Editing a nanobody against a Leptospiraceae acylphosphatase

The target was an acylphosphatase from Leptospiraceae.

Target sequence: MDSASPQISSLRIVVHGRVQGVGFRQFTAGKARQYRIRGQVRNMPDGTVECIALADEATMKRFLADLQKGPLFSRVDRVITEKIQATEVPDFRIVY

Starting nanobody, numbered sequentially along the chain rather than by an antibody scheme: EVQLVESGGGLVQAGGSLRLSCVASGITISGHNMAWYRQPPGNERDWVATIHRRLIAYADSVKGRFTVSRDNAKNTLYLQMNSLEPEDTATYYCWDKWNDIWGQGTLVTVSS

A model of the two together, with the target as the first chain:
């Protein structure tokens, strides 16, 4: 049995495809609220959507599966994840 | 107008430390969504760290070795780099994501 408390996993997620101008950030924030995920999401100048998410491993897997589907009228070509170290934050925000 | 100027780069031995500064002028950066990126020689620009309000996030490759901070009184973003490795060799850029403004970069060379 692991003697340490369960840890929040943190990922930097970059979503490629037709993902800007299709409600992707709002979709992401909606899922984050549903799962109580902390972090932020923004559009990147290169046409991708960047999300920083803090959640336990099981919740993160569900979240990533939802991001892979995306909202109506999106096309998700690739979801790149990178393990990160992040500070705790109180909420999930759409940012610029 | 708004300008970001990085400094503090240079040549350092592996295991050493450097502190990079990104001084903003023309705007106050307090609370801004800011990032550090680096571009190794001959490679693409890679994300290093983000700071936005309470959110501070680091690439796994620099975890535990690099610390980003912001001094609002000096309108400056810092990157403290400890336990430097040759793979950290790169030009380091600060980015004000809010205004989409990049600095010119400061070169860090880590030798063995």
């Amino acid at each position: 049995m692991d003697s340490a408390s369960p840890q929040i996993s943190s990922l930097r997620i970059v979503v490629h495809g037709r993902v800007q101008g299709v409600g992707f950030r709002q979709f992401t924030a909606g899922k984050a609220r549903q799962y109580r995920i902390r972090g932020q999401v923004r559009n990147m100048p290169d046409g991708t959507v960047e999300c920083i998410a803090l959640a336990d491993e099981a919740t993160m897997k569900r979240f990533l599966a939802d991001l892979q589907k995306g909202p109506l009228f999106s096309r998700v070509d690739r979801v790149i994840t990178e393990k990160i170290q992040a500070t705790e934050v109180p909420d999930f925000r759409i940012v610029y | 107008e708004v300008q970001l100027v990085e400094s503090g780069g240079g040549l350092v031995q592996a295991g050493g430390s450097l502190r990079l500064s990104c001084v903003a002028s023309g705007i106050t950066i307090s609370g801004h969504n800011m990032a550090w990126y680096r571009q190794p020689p001959g490679n693409e620009r890679d994300w290093v760290a983000t700071i936005h309000r309470r959110l501070i996030a680091y690439a796994d490759s620099v975890k535990g070795r690099f610390t980003v901070s912001r001094d609002n009184a000096k309108n400056t973003l810092y990157l403290q780099m400890n336990s430097l490795e040759p793979e950290d060799t790169a030009t380091y850029y600060c980015w004000d994501k809010w205004n989409d403004i990049w600095g010119q970069g400061t070169l860090v060379t880590v030798s063995s």

All structures and binding outcomes here were computed, and none came from an experiment.

Round 1 made two edits to the binder, asparagine 33 to aspartate in CDR1 and isoleucine 56 to histidine in CDR2. Asn33 had only grazed the target's Gln40, Arg42, Val95 and Tyr96, while Ile56 had rested against target Thr87 and hydrogen-bonded to it through the backbone. Taken together, the edits appeared to favor predicted binding, and the variant became the parent sequence. Asp33 formed a hydrogen bond to Gln40 and a salt bridge with Arg42, and His56 kept the Thr87 contacts. Elsewhere, binder Asp60 lost its hold on target Lys83, and binder Lys97 no longer crowded the like charge of Arg42. Pairing an acid with that arginine was a plausible source of the gain, though neither edit was tested alone.

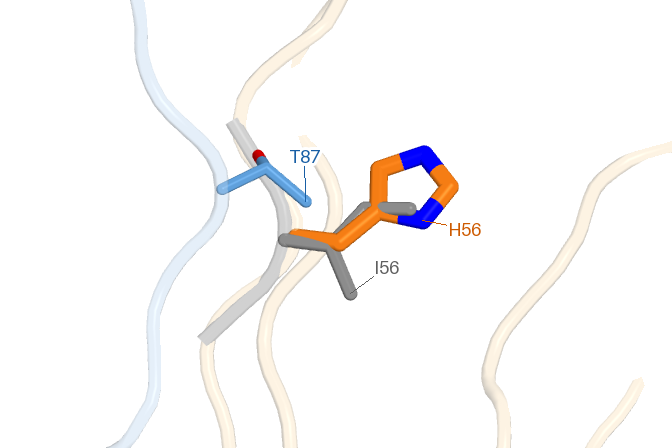
Isoleucine 56 to histidine beside target Thr87, with the old side chain in gray, the new one in orange and target residues in blue. Each close-up shows one of several predicted models, with close polar atoms joined by dashes; the text goes by what most predictions agree on, which may be fewer bonds.

Round 2 changed tyrosine 58 to lysine in CDR2. Tyr58 had made a backbone-to-backbone hydrogen bond with Gln85, in a target strand. A quick computational pass suggested that the edit helped binding, and it was carried forward. Lys58 kept that bond, Asp60 regained its contacts with Lys83, and Lys97 moved back near Arg42. The aromatic ring seemed dispensable, but the contacts at position 58 did not explain the improvement.

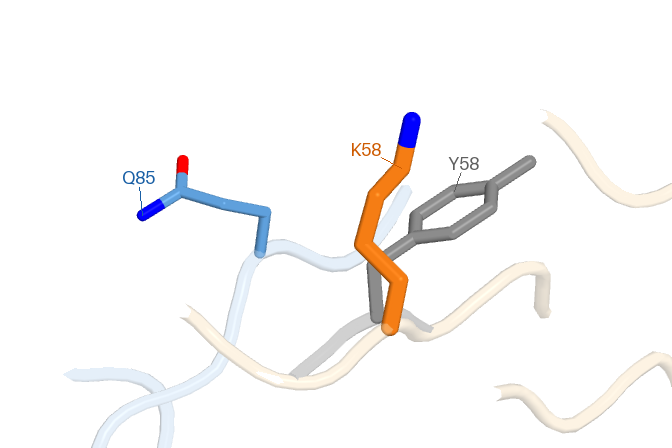
Tyrosine 58 to lysine, shown with target Gln85.

Round 3 changed leucine 55 to tyrosine in CDR2. Leu55 had nestled against the target's Gln40, Ile52 and Val89. The tyrosine variant was predicted to bind far worse, and the parent sequence stayed. No reliable bound arrangement emerged. A long, rigid ring with a polar tip was probably a poor fit for the largely hydrophobic space that leucine filled.

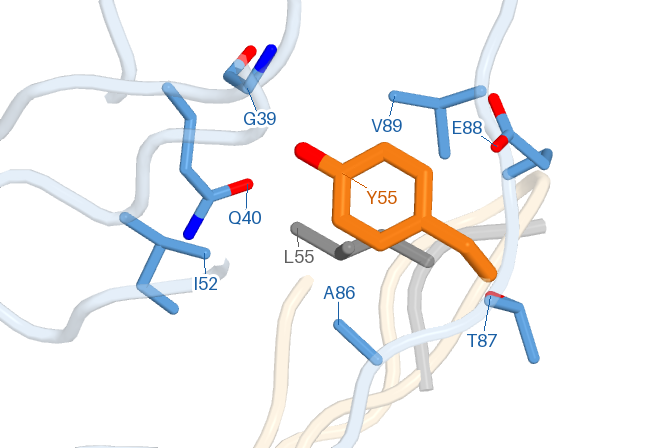
Leucine 55 to tyrosine, overlaid on the parent's pose, among target residues including Gln40, Ile52 and Val89.

Round 4 changed aspartate 33 to leucine. In the parent sequence, Asp33 bonded to Gln40, paired with Arg42 and touched target Val95. With this edit made, modelled binding was likely to be much poorer, so it was dropped. The variant could not be placed on the target with confidence. Leucine is close to aspartate in size and shape but offers neither charge nor a side-chain hydrogen bond, which suggested that polar chemistry mattered here.

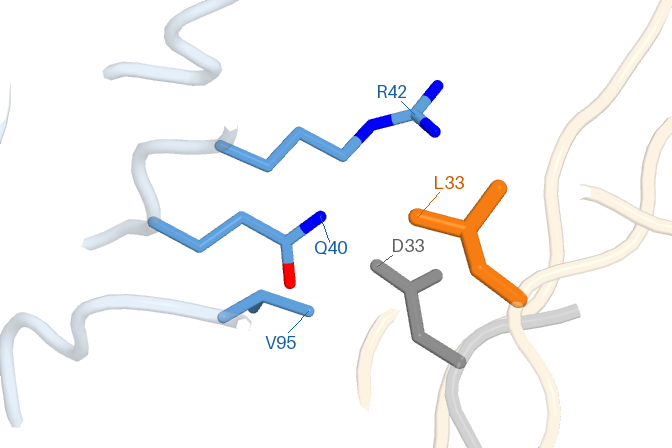
Aspartate 33 to leucine, with target Gln40, Arg42 and Val95.

Round 5 combined arginine 53 to glutamine with leucine 55 to histidine, both in CDR2. Arg53 had sat near the like charge of target Arg93, and Leu55 against Gln40, Ile52 and Val89. As a pair, the edits appeared to disfavor predicted binding strongly and were not kept. The complex had no dependable pose. Removing a repulsion might have been useful, but any benefit may have been outweighed by a polar ring in leucine's place. The two effects could not be separated.

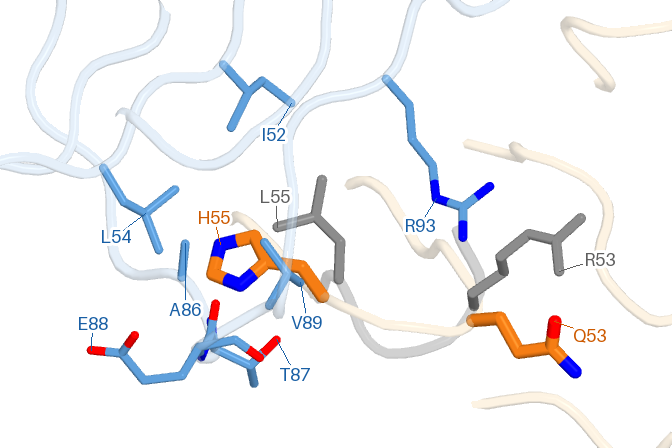
Arginine 53 to glutamine and leucine 55 to histidine, overlaid on the parent's pose, near target Ile52, Val89 and Arg93.

Round 6 paired alanine 57 to asparagine in CDR2 with lysine 97 to glutamine in CDR3. Ala57 had lain against target Ala86. Lys97 had formed a salt bridge with target Glu50 and leaned on Met44 and Arg42, despite sharing the arginine's charge. On a quick computational pass, the pair seemed to hurt binding badly, and the parent sequence stood. The binding geometry was left uncertain. Glutamine could not supply the salt bridge, and asparagine may have crowded a close contact between alanines; either could have been responsible.

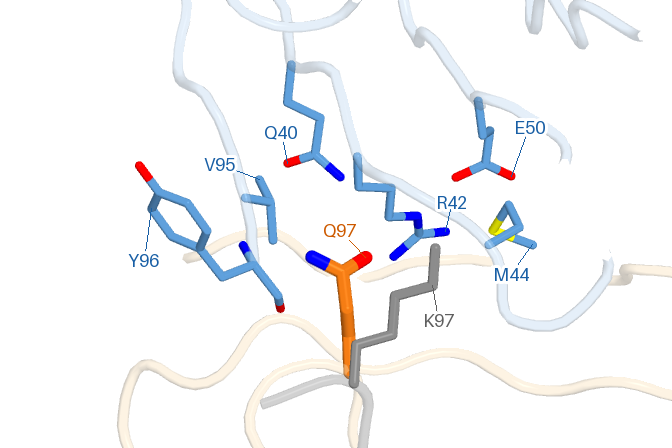
Lysine 97 to glutamine, overlaid on the parent's pose, with target residues including Arg42, Met44 and Glu50.

Round 7 changed threonine 50 to asparagine in CDR2. Thr50 had pressed against target Ile52. The asparagine variant bound far worse in the prediction and was set aside. Asn50 found no lasting contact with the target. Binder His52 lost its hydrogen bond to Gln40, and binder Arg54 gave up its bond to Thr87 while reaching Val89 and the backbones of Gly39 and Asp91. Threonine's methyl group likely suited the isoleucine surface better than an amide did.

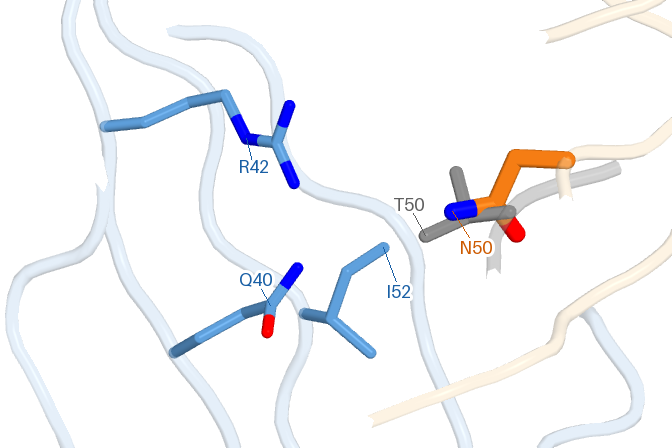
Threonine 50 to asparagine, with target Gln40, Arg42 and Ile52.

Round 8 changed alanine 59 to methionine in CDR2. Ala59 had only brushed the target's Glu82 and Lys83. With methionine there, binding was expected to be much poorer, and the edit was discarded. Met59 made just glancing contact with Lys83 and Ile84, while His52 and Arg54 rearranged as in round 7. The longer side chain may have nudged CDR2 out of position, although its own contacts did not account for so large a loss.

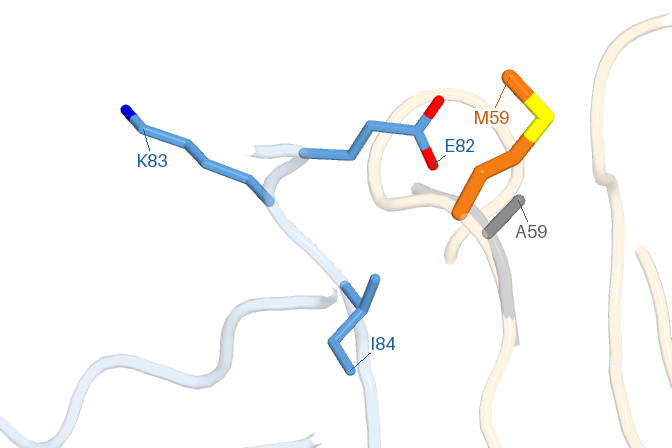
Alanine 59 to methionine, beside target Glu82, Lys83 and Ile84.

Round 9 changed leucine 55 to isoleucine, again at the position facing the target's Gln40, Ile52 and Val89. Taken on its own, the edit appeared to disfavor computed binding sharply, and leucine was retained. No trustworthy pose was found. Isoleucine has the same volume and similar hydrophobicity but branches closer to the backbone, so the site seemed to select for shape as well as for a nonpolar surface.

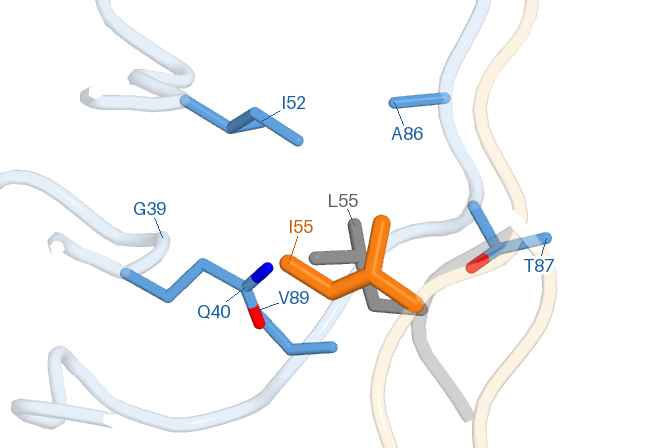
Leucine 55 to isoleucine, with target residues including Gln40, Ile52 and Val89.

Round 10 changed histidine 52 to valine in CDR2. His52 had hydrogen-bonded to target Gln40 and rested on Val95. A quick pass predicted that the edit hurt binding severely, leaving the parent sequence unchanged. The variant did not settle convincingly on the target. Valine's side chain cannot hydrogen-bond and is shorter, so it probably failed to replace a ring that served a polar and a nonpolar neighbor at once.

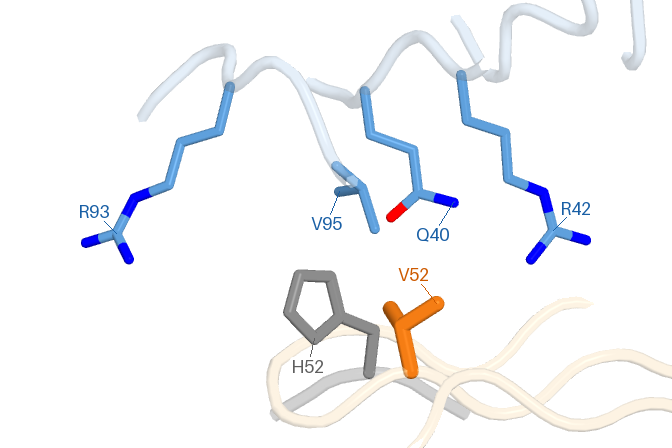
Histidine 52 to valine, with target Gln40, Arg42, Arg93 and Val95.

Round 11 combined arginine 54 to glutamine in CDR2 with tryptophan 98 to aspartate in CDR3. Arg54 had made a backbone hydrogen bond to target Thr87 and lain against Pro90, whereas Trp98 had only skimmed Tyr96. The double variant was predicted to bind better and became the parent sequence. Gln54 preserved the arginine's contacts, and Asp98 added a salt bridge with Arg42. Asp33 now also packed against Arg42, and Lys97's charge no longer crowded it. Better charge matching around Arg42 was a reasonable explanation, but neither edit was isolated.

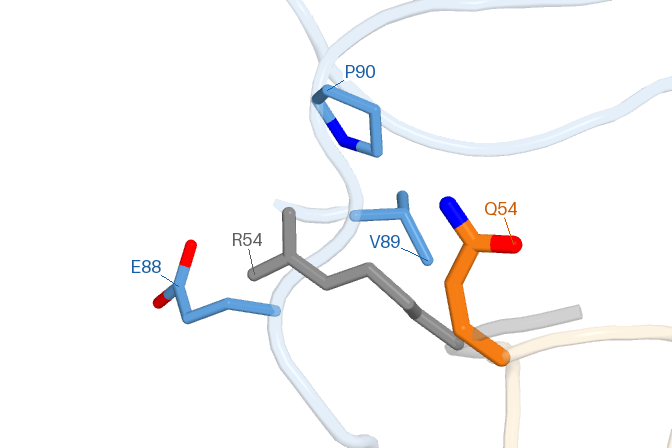
Arginine 54 to glutamine, beside target Glu88, Val89 and Pro90.

Round 12 changed aspartate 33 to alanine. Asp33 had engaged Gln40 and Arg42 while sitting near the like charge of target Glu50. With alanine substituted, predicted binding was likely to be far poorer, and aspartate stayed. The variant's placement was unreliable. Since both a small and a larger nonpolar residue had fared badly, the carboxylate's bonds appeared to be worth more than any repulsion from Glu50.

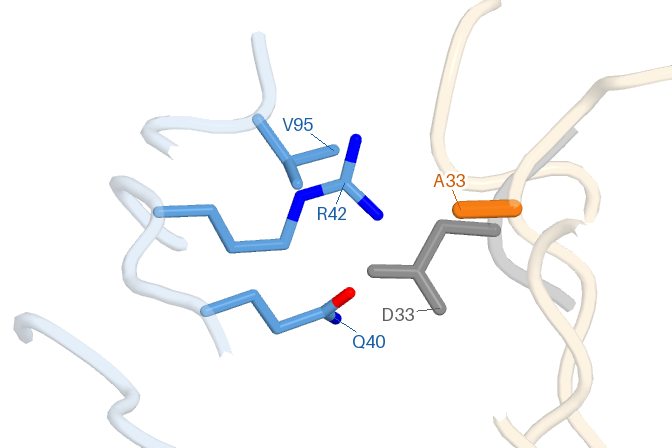
Aspartate 33 to alanine, with target Gln40, Arg42 and Val95.

Round 13 joined leucine 55 to isoleucine with alanine 59 to glutamine. Leu55 had still contacted Gln40, Ile52 and Val89, and Ala59 had lightly touched Glu82 and Lys83. Together the edits appeared to disfavor modelled binding heavily, and neither was kept. No credible complex resulted. Isoleucine alone had done the same to an earlier parent sequence, so little could be learned about the glutamine.

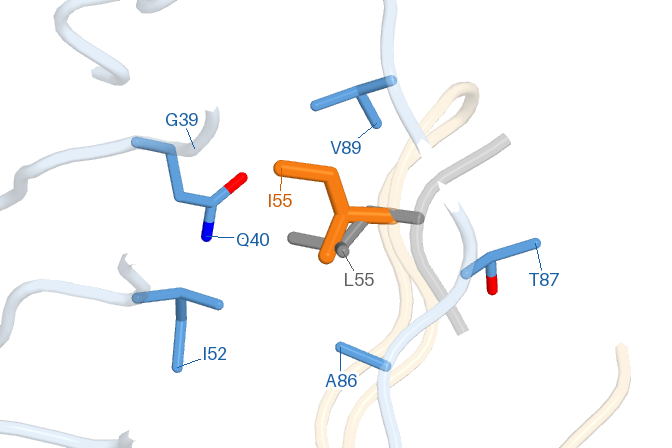
Leucine 55 to isoleucine, among target residues including Gln40, Ile52 and Val89.

Round 14 joined threonine 50 to asparagine with aspartate 98 to isoleucine. Thr50 had touched target Ile52, and Asp98 had paired with Arg42. In a quick computational pass, the combination seemed to hurt binding greatly and was dropped. Its pose remained unresolved. Isoleucine could not keep the salt bridge, but the asparagine had already been costly alone, so this did not establish how much Asp98 contributed.

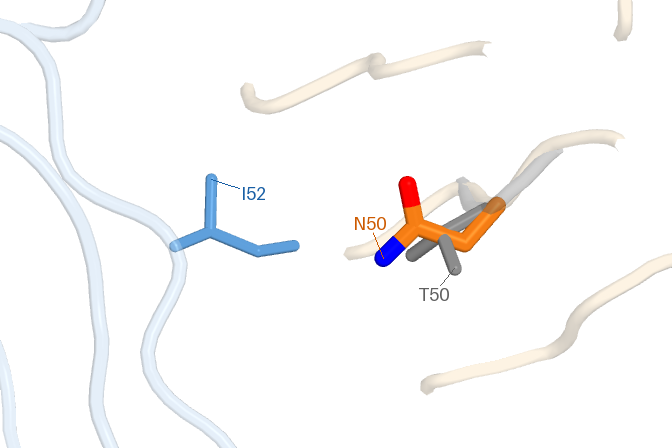
Threonine 50 to asparagine, overlaid on the parent's pose, next to target Ile52.

Round 15 changed arginine 53 to serine and glutamine 54 to serine. Arg53 had remained near target Arg93, and Gln54 had contacted Thr87 and Pro90. The double serine variant was computed to bind far worse, and the parent sequence was kept. It had no well-defined position on the target. Shortening both side chains may have cost packing on Pro90 or loosened the loop. As in round 5, removing the charge near Arg93 brought no visible benefit, but it again came with another edit.

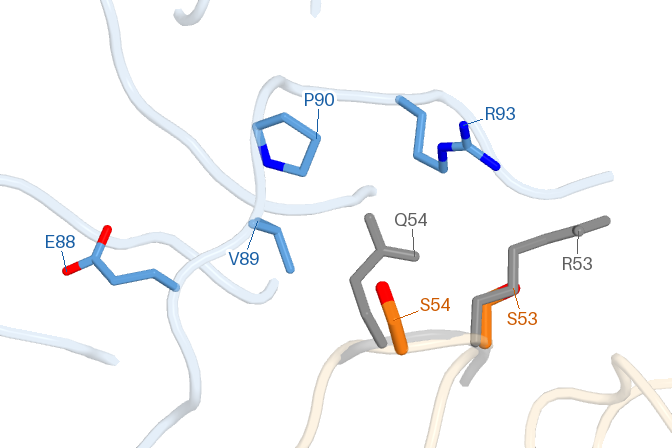
Arginine 53 to serine and glutamine 54 to serine, overlaid on the parent's pose, with target Glu88, Val89, Pro90 and Arg93.

Round 16 changed lysine 58 to arginine. Lys58 had held the backbone hydrogen bond with target Gln85. With this edit made, binding was expected to be better, and it was carried forward. Arg58 kept the same bond. Both basic residues outperformed tyrosine, perhaps because a long, charged side chain suited the surroundings, but no side-chain contact explained that trend or arginine's edge over lysine.

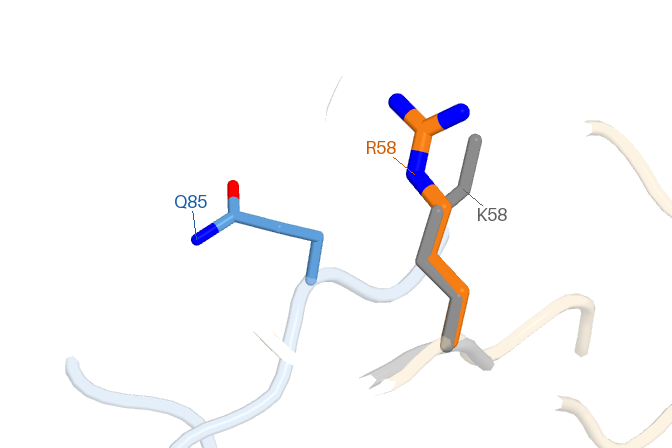
Lysine 58 to arginine, shown with target Gln85.

The round 16 variant was the best design overall, predicted to bind far better than the start and with a confidently modelled interface. It differed from the start by Asp33, Gln54, His56, Arg58 and Asp98.

Final sequence: EVQLVESGGGLVQAGGSLRLSCVASGITISGHDMAWYRQPPGNERDWVATIHRQLHARADSVKGRFTVSRDNAKNTLYLQMNSLEPEDTATYYCWDKDNDIWGQGTLVTVSS

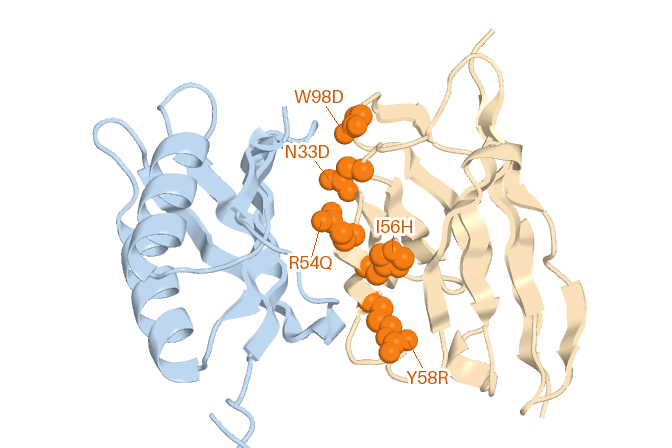
The whole final complex, with the target in pale blue, the binder in pale orange and side chains that differ from the start as orange spheres.

The predictions favored a binder that matched the polar patch on the target's strands. Acidic residues at binder positions 33 and 98 paired with target Arg42, Lys97 paired with Glu50, and Asp33 and His52 hydrogen-bonded to Gln40. The evidence was firmest for positions 33 and 52, since 97 and 98 were only edited alongside others. Next to this patch, the predictions favored closely fitted packing, with Leu55 against target Ile52 and Val89, and Thr50 against Ile52.

Along target residues 83 to 87, the binder relied largely on backbone hydrogen bonds from positions 54, 56, 58 and 60. These survived several side-chain changes, and arginine was the best residue tried at 58. Unedited residues completed the modelled interface, including Trp47 against target Arg12, Glu82 and Ile84, Tyr37 bonded to Arg12, and Trp95 against Met44 and Pro45. The predictions argued against nonpolar replacements at binder positions 33 and 52, rings or altered branching at 55, asparagine at 50, and a long side chain in place of Ala59.